# A minibinder against a lactadherin-like protein from Montipora foliosa

The starting design was a 76-residue helical minibinder, modelled against a lactadherin-like protein from Montipora foliosa and resting on it mainly through helix 3. Structures and outcomes were computed rather than measured, each effect coming from a comparison of predicted interfaces.

Target sequence, possibly a single domain: MSKPHVPYGTKRYRDREKQGDCIDWDLGMENGLIPYERITASSAYPSDQTRFGRLNDVRGSWCGHWEIANKYLQIDLQSLHVICAVSTQGHPAGHRWVKKYTLQSSIDNKRWTDYKENGLVKIFDGNNDGNTAKKNVLSNVLITRWLRFVVKDYYFEPCMRT

Starting binder: LKIYLSEEEKEDIAEQANEIVQERETTSVEEAMEIVISVMEENLGVDLDDEDLDDSAVVNDIAQKVFLENPELINQ

At one end of the site, the binder's Ile37, Asp55, Ser56 and Val59 gathered around target Arg111, while its Asn60 lay against target Thr113. Further along, binder Val29, Met33, Gln64, Phe67, Leu68 and Ile74 covered a largely hydrophobic target patch formed by Leu80, His81, Val82, Ile107 and Ile143. Binder Glu69 formed a salt bridge with target Arg16.

Each variant was built on the template, the best design up to that point. All mutations are in the binder.

## Ser56Asp + Ala57Glu + Leu73Phe

Adding Ser56Asp + Ala57Glu + Leu73Phe was predicted to tighten binding. On helix 3, Asp56 kept the contact with target Arg111 and gained a hydrogen bond to the target's Trp112 backbone. Ala57 had only grazed target Thr113, whereas Glu57 formed a salt bridge with target Lys116. Loop residue 73 still just brushed target Leu80. The pose shifted, and binder Gln64 lost its hydrogen bond to the target's Val141 backbone.

Acidic side chains plausibly suited this basic stretch, though no mutation was tested alone. This variant became the template.

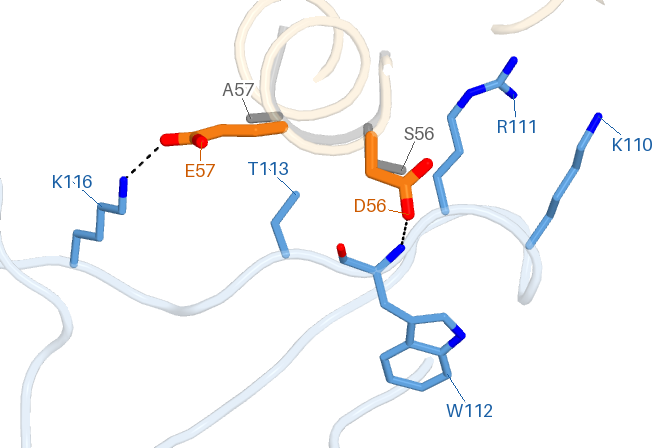
Ser56Asp and Ala57Glu near target Arg111, Trp112 and Lys116, with old side chains in gray, new ones in orange and target residues in blue. In every panel, a dashed line is a polar contact in that particular model; a bond that most other predictions lack is treated as absent in the text.

## Asp55Glu + Asp56Arg

Grafting Asp55Glu + Asp56Arg onto the template left its predicted grip about the same. Glu55, in the loop before helix 3, preserved the salt bridge to target Arg111. Arg56 still lay against that arginine but lost the bond to target Trp112, which suggested that this bond was dispensable. The template was kept.

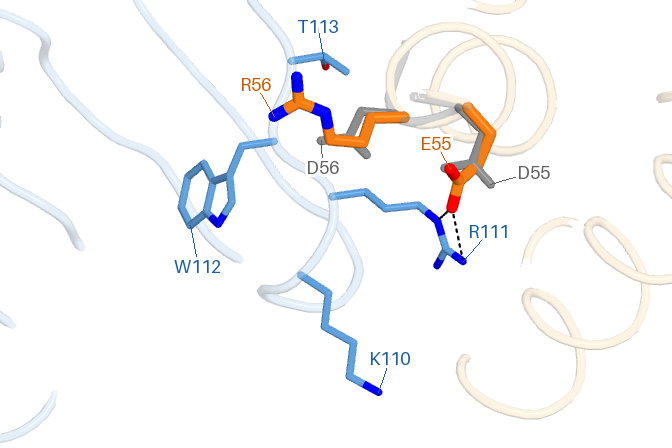
Asp55Glu and Asp56Arg beside target Lys110, Arg111, Trp112 and Thr113.

## Asp55Thr + Glu57Tyr + Phe73Val

Asp55Thr + Glu57Tyr + Phe73Val severely hurt modelled binding. The neutral replacements at 55 and 57 gave up the salt bridges to target Arg111 and Lys116, although binder Asp49 now paired with Arg111. Val73 had no steady contact, and its neighbour Ile74 came away from target His81, Val82 and Ile143. Damage at both ends of the interface probably explained the size of the drop.

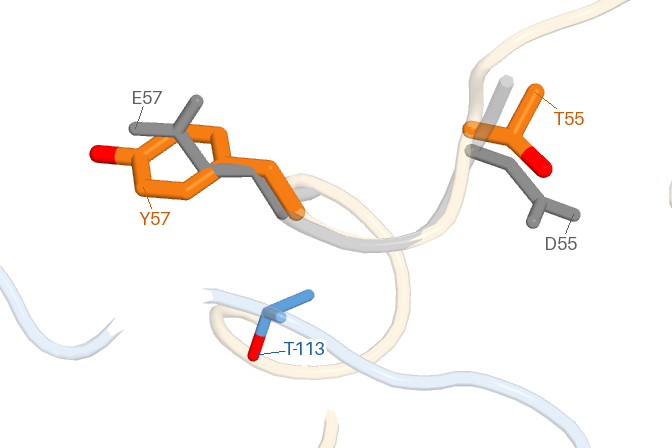
Asp55Thr and Glu57Tyr with target Thr113, the old binder laid onto the new pose.

## Val59Leu + Gln64Leu

What Val59Leu + Gln64Leu produced was weaker predicted binding. Leu59 met target Arg111 as the valine had. Leu64 still touched target Ile143, but a hydrocarbon side chain could not replace the glutamine's hydrogen bond to that residue's backbone. Binder Phe67 also lost contact with Ile143, so the cost may have come from poorer anchoring there.

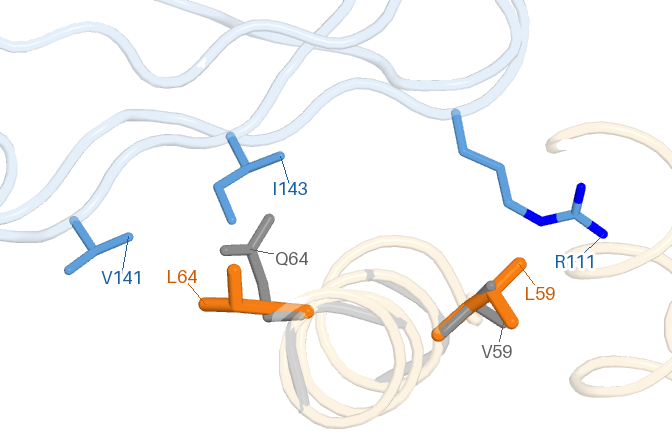
Val59Leu and Gln64Leu with target Arg111, Val141 and Ile143, the old binder laid onto the new pose.

## Glu57Ser + Gln76Leu

In silico, the affinity of Glu57Ser + Gln76Leu declined relative to the template. Short, uncharged Ser57 lost the salt bridge to target Lys116 and only skimmed Thr113. At the C-terminus, Leu76 gave up a faint contact with target Ser79. Binder Gln64 regained its bond to target Val141, but binder Asp55 parted from target Arg111. Weaker charge pairing was a likely cause.

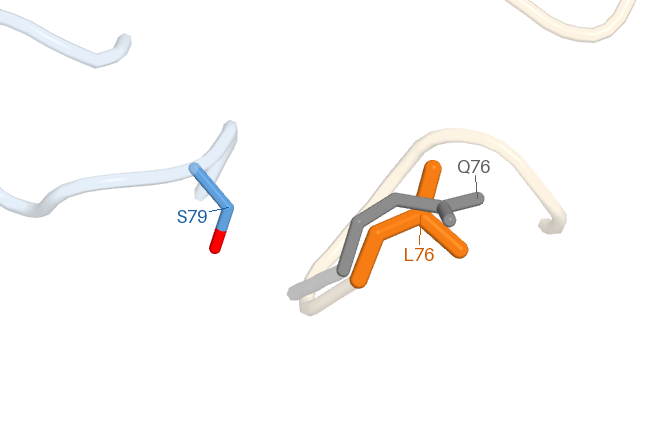
Gln76Leu near target Ser79, the old binder laid onto the new pose.

## Phe67Tyr + Leu68Ile

According to the prediction, Phe67Tyr + Leu68Ile bound far worse than the template. Tyr67 still lay on target Leu80, Ile107 and Ile143, and Ile68 still met Ile143. Binder Asn75 lost a hydrogen bond to target His81, but the contacts hardly explained so large a fall. A hydroxyl may have been unwelcome in the hydrophobic patch, or the β-branched isoleucine may have strained helix 3.

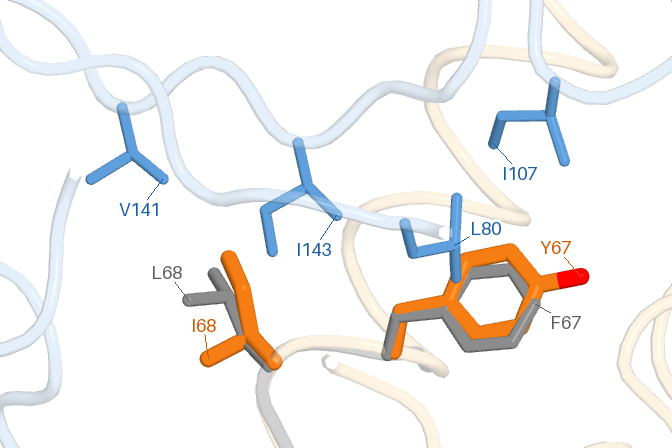
Phe67Tyr and Leu68Ile against target Leu80, Ile107, Val141 and Ile143, the old binder laid onto the new pose.

## Asp55Leu + Asn60Ser + Phe67Met

Introducing Asp55Leu + Asn60Ser + Phe67Met was expected to weaken binding. Leu55 lost the salt bridge to target Arg111. Ser60 stayed against target Thr113 without the asparagine's hydrogen bond to the Arg111 backbone. Met67 reached the same hydrophobic residues as the phenylalanine, though a flexible chain may have covered them less well than a flat ring. The pose also shifted.

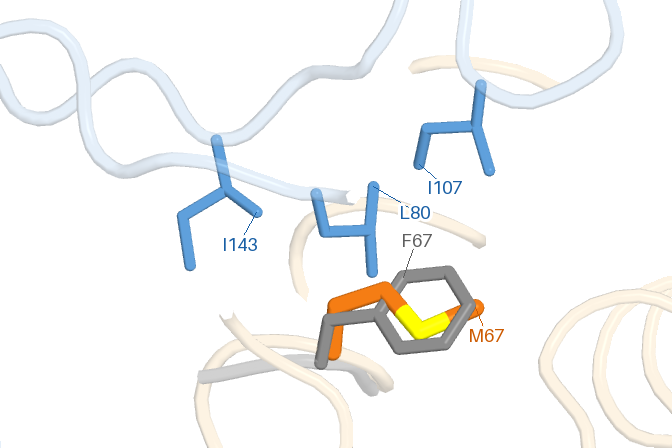
Phe67Met against target Leu80, Ile107 and Ile143, the old binder laid onto the new pose.

## Asp55Val + Asp56Glu + Phe67Tyr

Placing Asp55Val + Asp56Glu + Phe67Tyr on the template greatly loosened its predicted grip. The complex could not be modelled reliably, so the fate of the contacts with target Arg111, Trp112 and the hydrophobic patch was unknown. Tyr67 had now appeared in two large declines, which cast suspicion on it without isolating it.

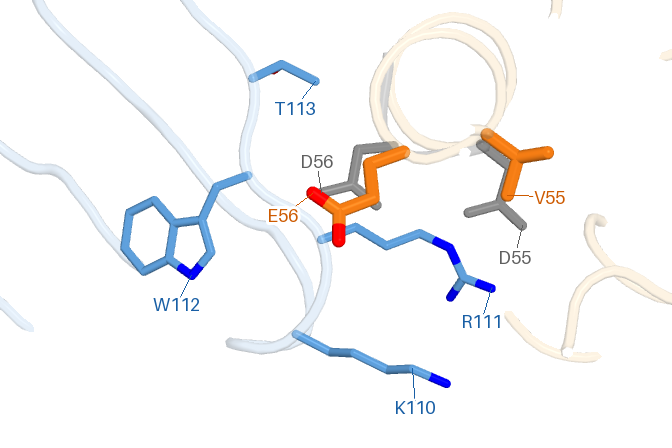
Asp55Val and Asp56Glu near target Arg111 and Trp112, the variant laid onto the earlier design's pose.

## Asp56Glu + Asn60Val

Asp56Glu + Asn60Val made little difference to modelled binding, and the template stayed. Glu56 reproduced the aspartate's contacts with target Arg111 and Trp112. Val60 exchanged the hydrogen bond to the Arg111 backbone for packing against target Arg111 and Trp112, while still touching Thr113. Binder Asp61 gained a hydrogen bond to Thr113, and binder Gln64 lost its packing on target Ile143. These gains and losses appeared to cancel.

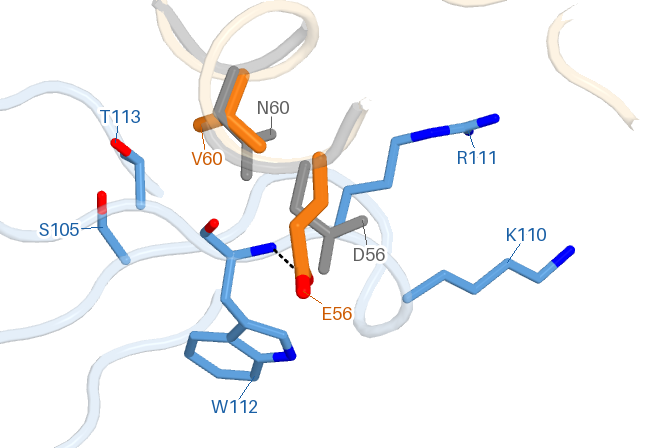
Asp56Glu and Asn60Val beside target Arg111, Trp112 and Thr113, the old binder laid onto the new pose.

## Met33Tyr + Asp56Val + Ile74Ser

The result of Met33Tyr + Asp56Val + Ile74Ser was much weaker predicted binding. On helix 2, Tyr33 reached beyond target Ile107 to Asp108 and Arg111. Val56 lay against target Arg111, Trp112 and Thr113 but made no hydrogen bond. Ile74 had covered target Leu80, His81, Val82 and Ile143, whereas Ser74 merely grazed Leu80.

The pose shifted, and binder Asp55 and Val59 lost their hold on Arg111. New contacts elsewhere apparently could not offset this and the uncovered hydrophobic surface.

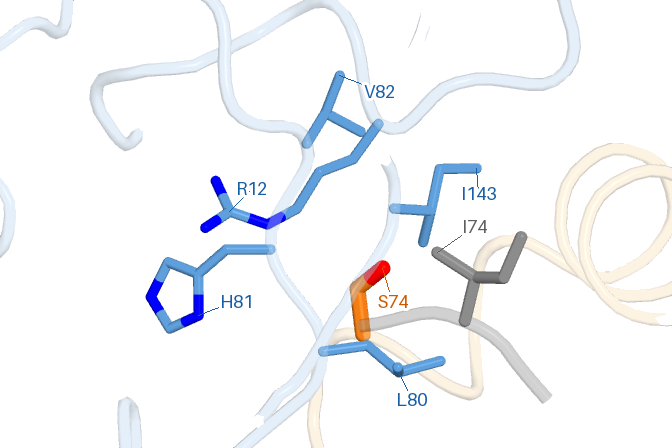
Ile74Ser near target Leu80, His81, Val82 and Ile143.

## Glu57His + Phe67Arg

The computed affinity of Glu57His + Phe67Arg fell far below the template's, and no dependable pose emerged. Histidine removed the negative charge that had paired with target Lys116. Arginine put a positive charge where the ring had rested on target Leu80, Ile107 and Ile143. Either could have been costly.

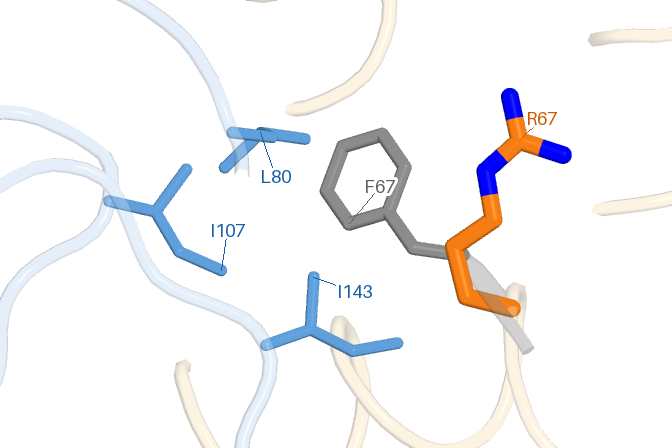
Phe67Arg near target Leu80, Ile107 and Ile143, the variant laid onto the earlier design's pose.

## Val21Ile + Met40Leu

By the prediction, Val21Ile + Met40Leu bound better than the template. Neither position, on helices 1 and 2 respectively, touched the target steadily before or after, so the contacts did not explain the gain. The new side chains may have improved packing within the binder. This variant became the template.

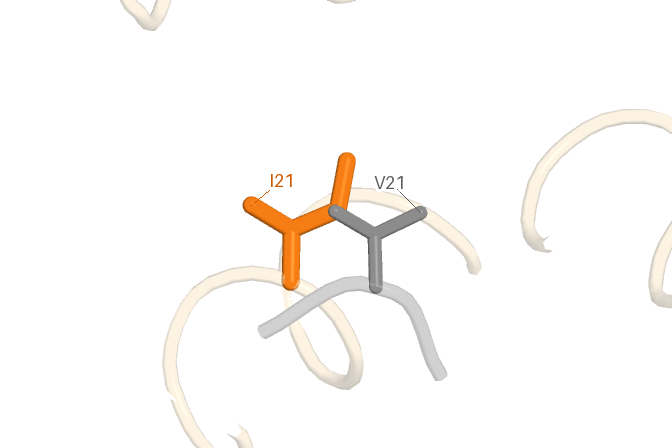
Val21Ile, with no target residue close enough to be drawn.

## Asp49Glu + Asp55Gly

Adding Asp49Glu + Asp55Gly was predicted to leave binding about as it was, and the template was retained. Loop residue 49 had no steady target contact in either form. Gly55 gave up the salt bridge to target Arg111, and binder Asp56 lost its bond to target Trp112. That salt bridge therefore seemed less important than the earlier declines had suggested.

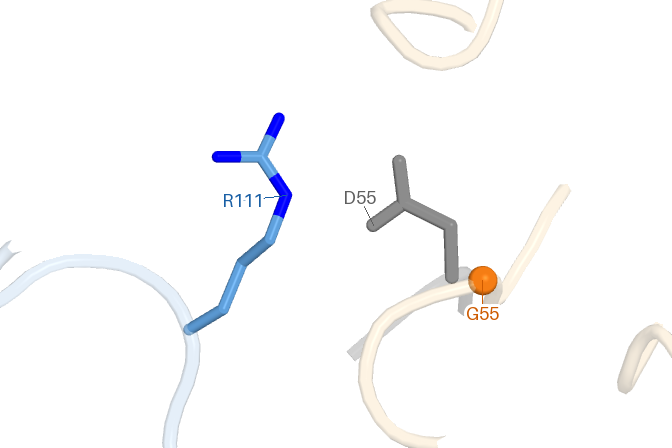
Asp55Gly beside target Arg111.

## Val29Ala + Val59Ile

Grafting Val29Ala + Val59Ile onto the template sharply loosened its modelled grip. Ala29, on helix 2, still met target Leu80 but offered less hydrophobic surface. Ile59 remained against target Arg111, while binder Asp55 and Asp56 lost their bonds to target Arg111 and Trp112. Similar losses had just been tolerated, so thinner packing at 29 or crowding at 59 seemed likelier causes.

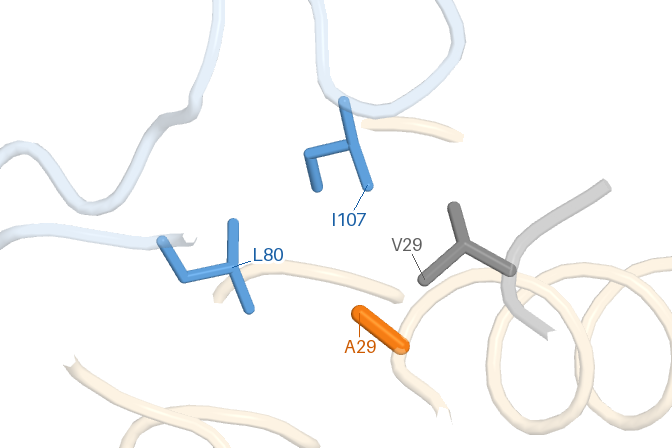
Val29Ala near target Leu80 and Ile107.

## Ala63Val + Ile74Glu

Ala63Val + Ile74Glu badly hurt predicted binding. On helix 3, Val63 turned a slight contact with target Ile107 into proper packing. Glu74, however, only skimmed target Leu80, Val82 and Ile143, where the isoleucine had sat firmly on His81, Val82 and Ile143. The pose shifted, and binder Asn75 lost its bond to His81. As with serine, a polar residue at 74 seemed ill suited to this surface.

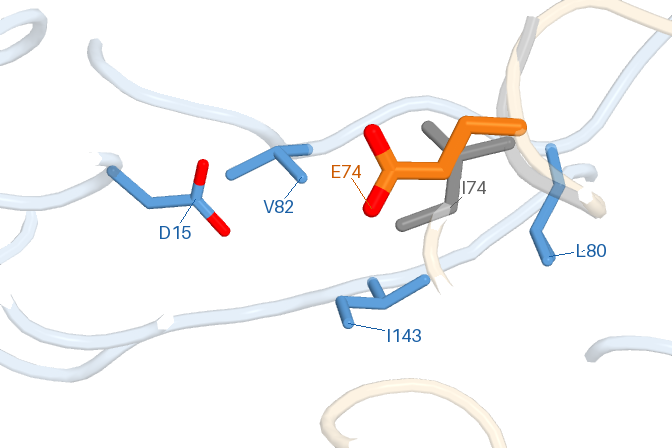
Ile74Glu near target Leu80, Val82 and Ile143, the old binder laid onto the new pose.

## Ile62Val + Glu72Ser

What Ile62Val + Glu72Ser produced was essentially unaltered predicted binding. Neither the helix 3 position nor the loop position contacted the target steadily, before or after. The pose shifted and binder Asn60 gained a hydrogen bond to the target's Arg111 backbone, without evident benefit. The template stood.

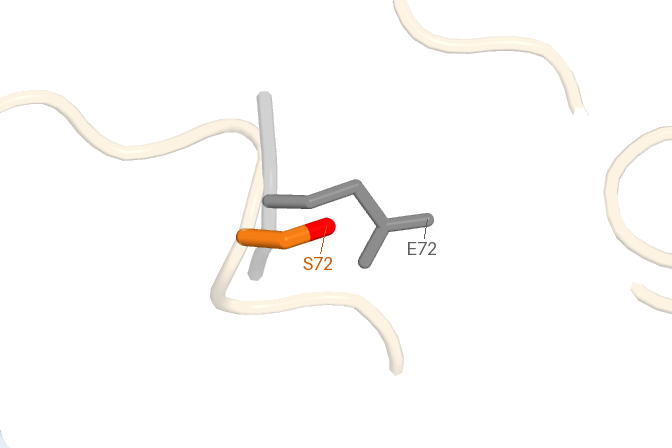
Glu72Ser, with no target residue close enough to be drawn.

## Asp55Asn + Val59Ala

In silico, the affinity of Asp55Asn + Val59Ala was on par with the template, which was kept. Asn55 replaced the salt bridge to target Arg111 with a hydrogen bond, and Ala59 only brushed that arginine. Binder Met33 gained contact with target Asp108, and binder Asn60 bonded to the Arg111 backbone. Position 59 seemed to accept shrinking more readily than growth.

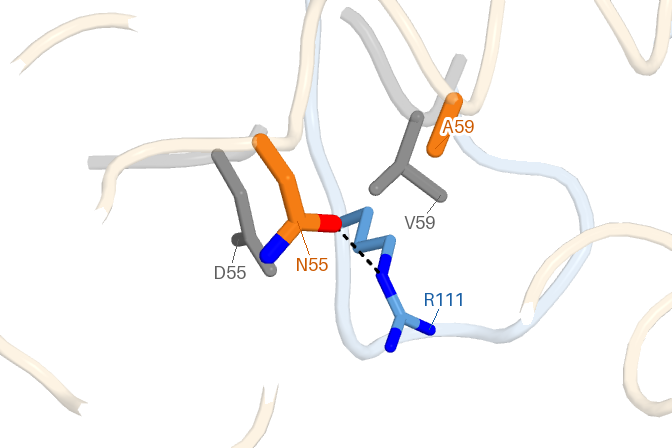
Asp55Asn and Val59Ala beside target Arg111.

## The final design

The best design carried Val21Ile + Met40Leu + Ser56Asp + Ala57Glu + Leu73Phe. It was predicted to bind better than the starting design, and its interface was modelled with confidence.

Final binder: LKIYLSEEEKEDIAEQANEIIQERETTSVEEAMEIVISVLEENLGVDLDDEDLDDDEVVNDIAQKVFLENPEFINQ

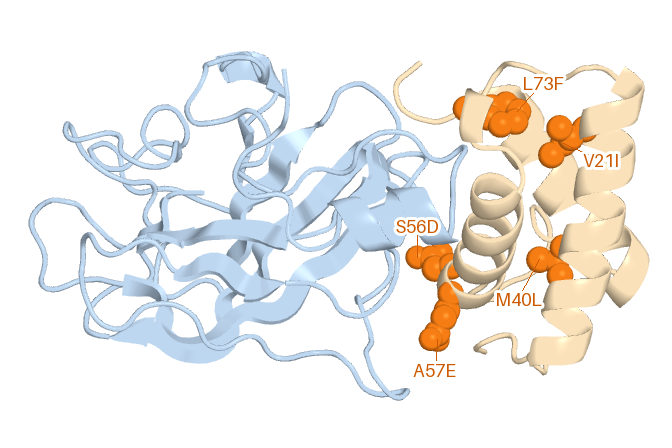
The final complex, with the target in pale blue, the binder in pale orange and side chains that differ from the start as orange spheres.

## What the target wants from a binder

Because mutations were always tested in groups, preferences at single positions remained inferences. The predictions favored hydrophobic cover over target Leu80, His81, Val82, Ile107 and Ile143, supplied by binder Phe67 and Ile74 with Val29, Met33 and Leu68 around them. Every variant that replaced Phe67 or made position 74 polar fared worse. Binder Gln64 and Asn75 edged this patch with hydrogen bonds to the target backbone.

At the basic end, the predictions favored glutamate at binder position 57, opposite target Lys116, since every variant that removed it declined. The binder residues around target Arg111 were more forgiving. Position 55 tolerated Asp, Glu, Asn or Gly, position 56 Asp, Glu or Arg, and position 60 Asn or Val. Leucine and β-branched residues at 55, and anything larger than valine at 59, appeared only in poorer variants and seemed best avoided. Away from the interface, the predictions favored Ile21 and Leu40 together, possibly because they supported the fold that presented these side chains.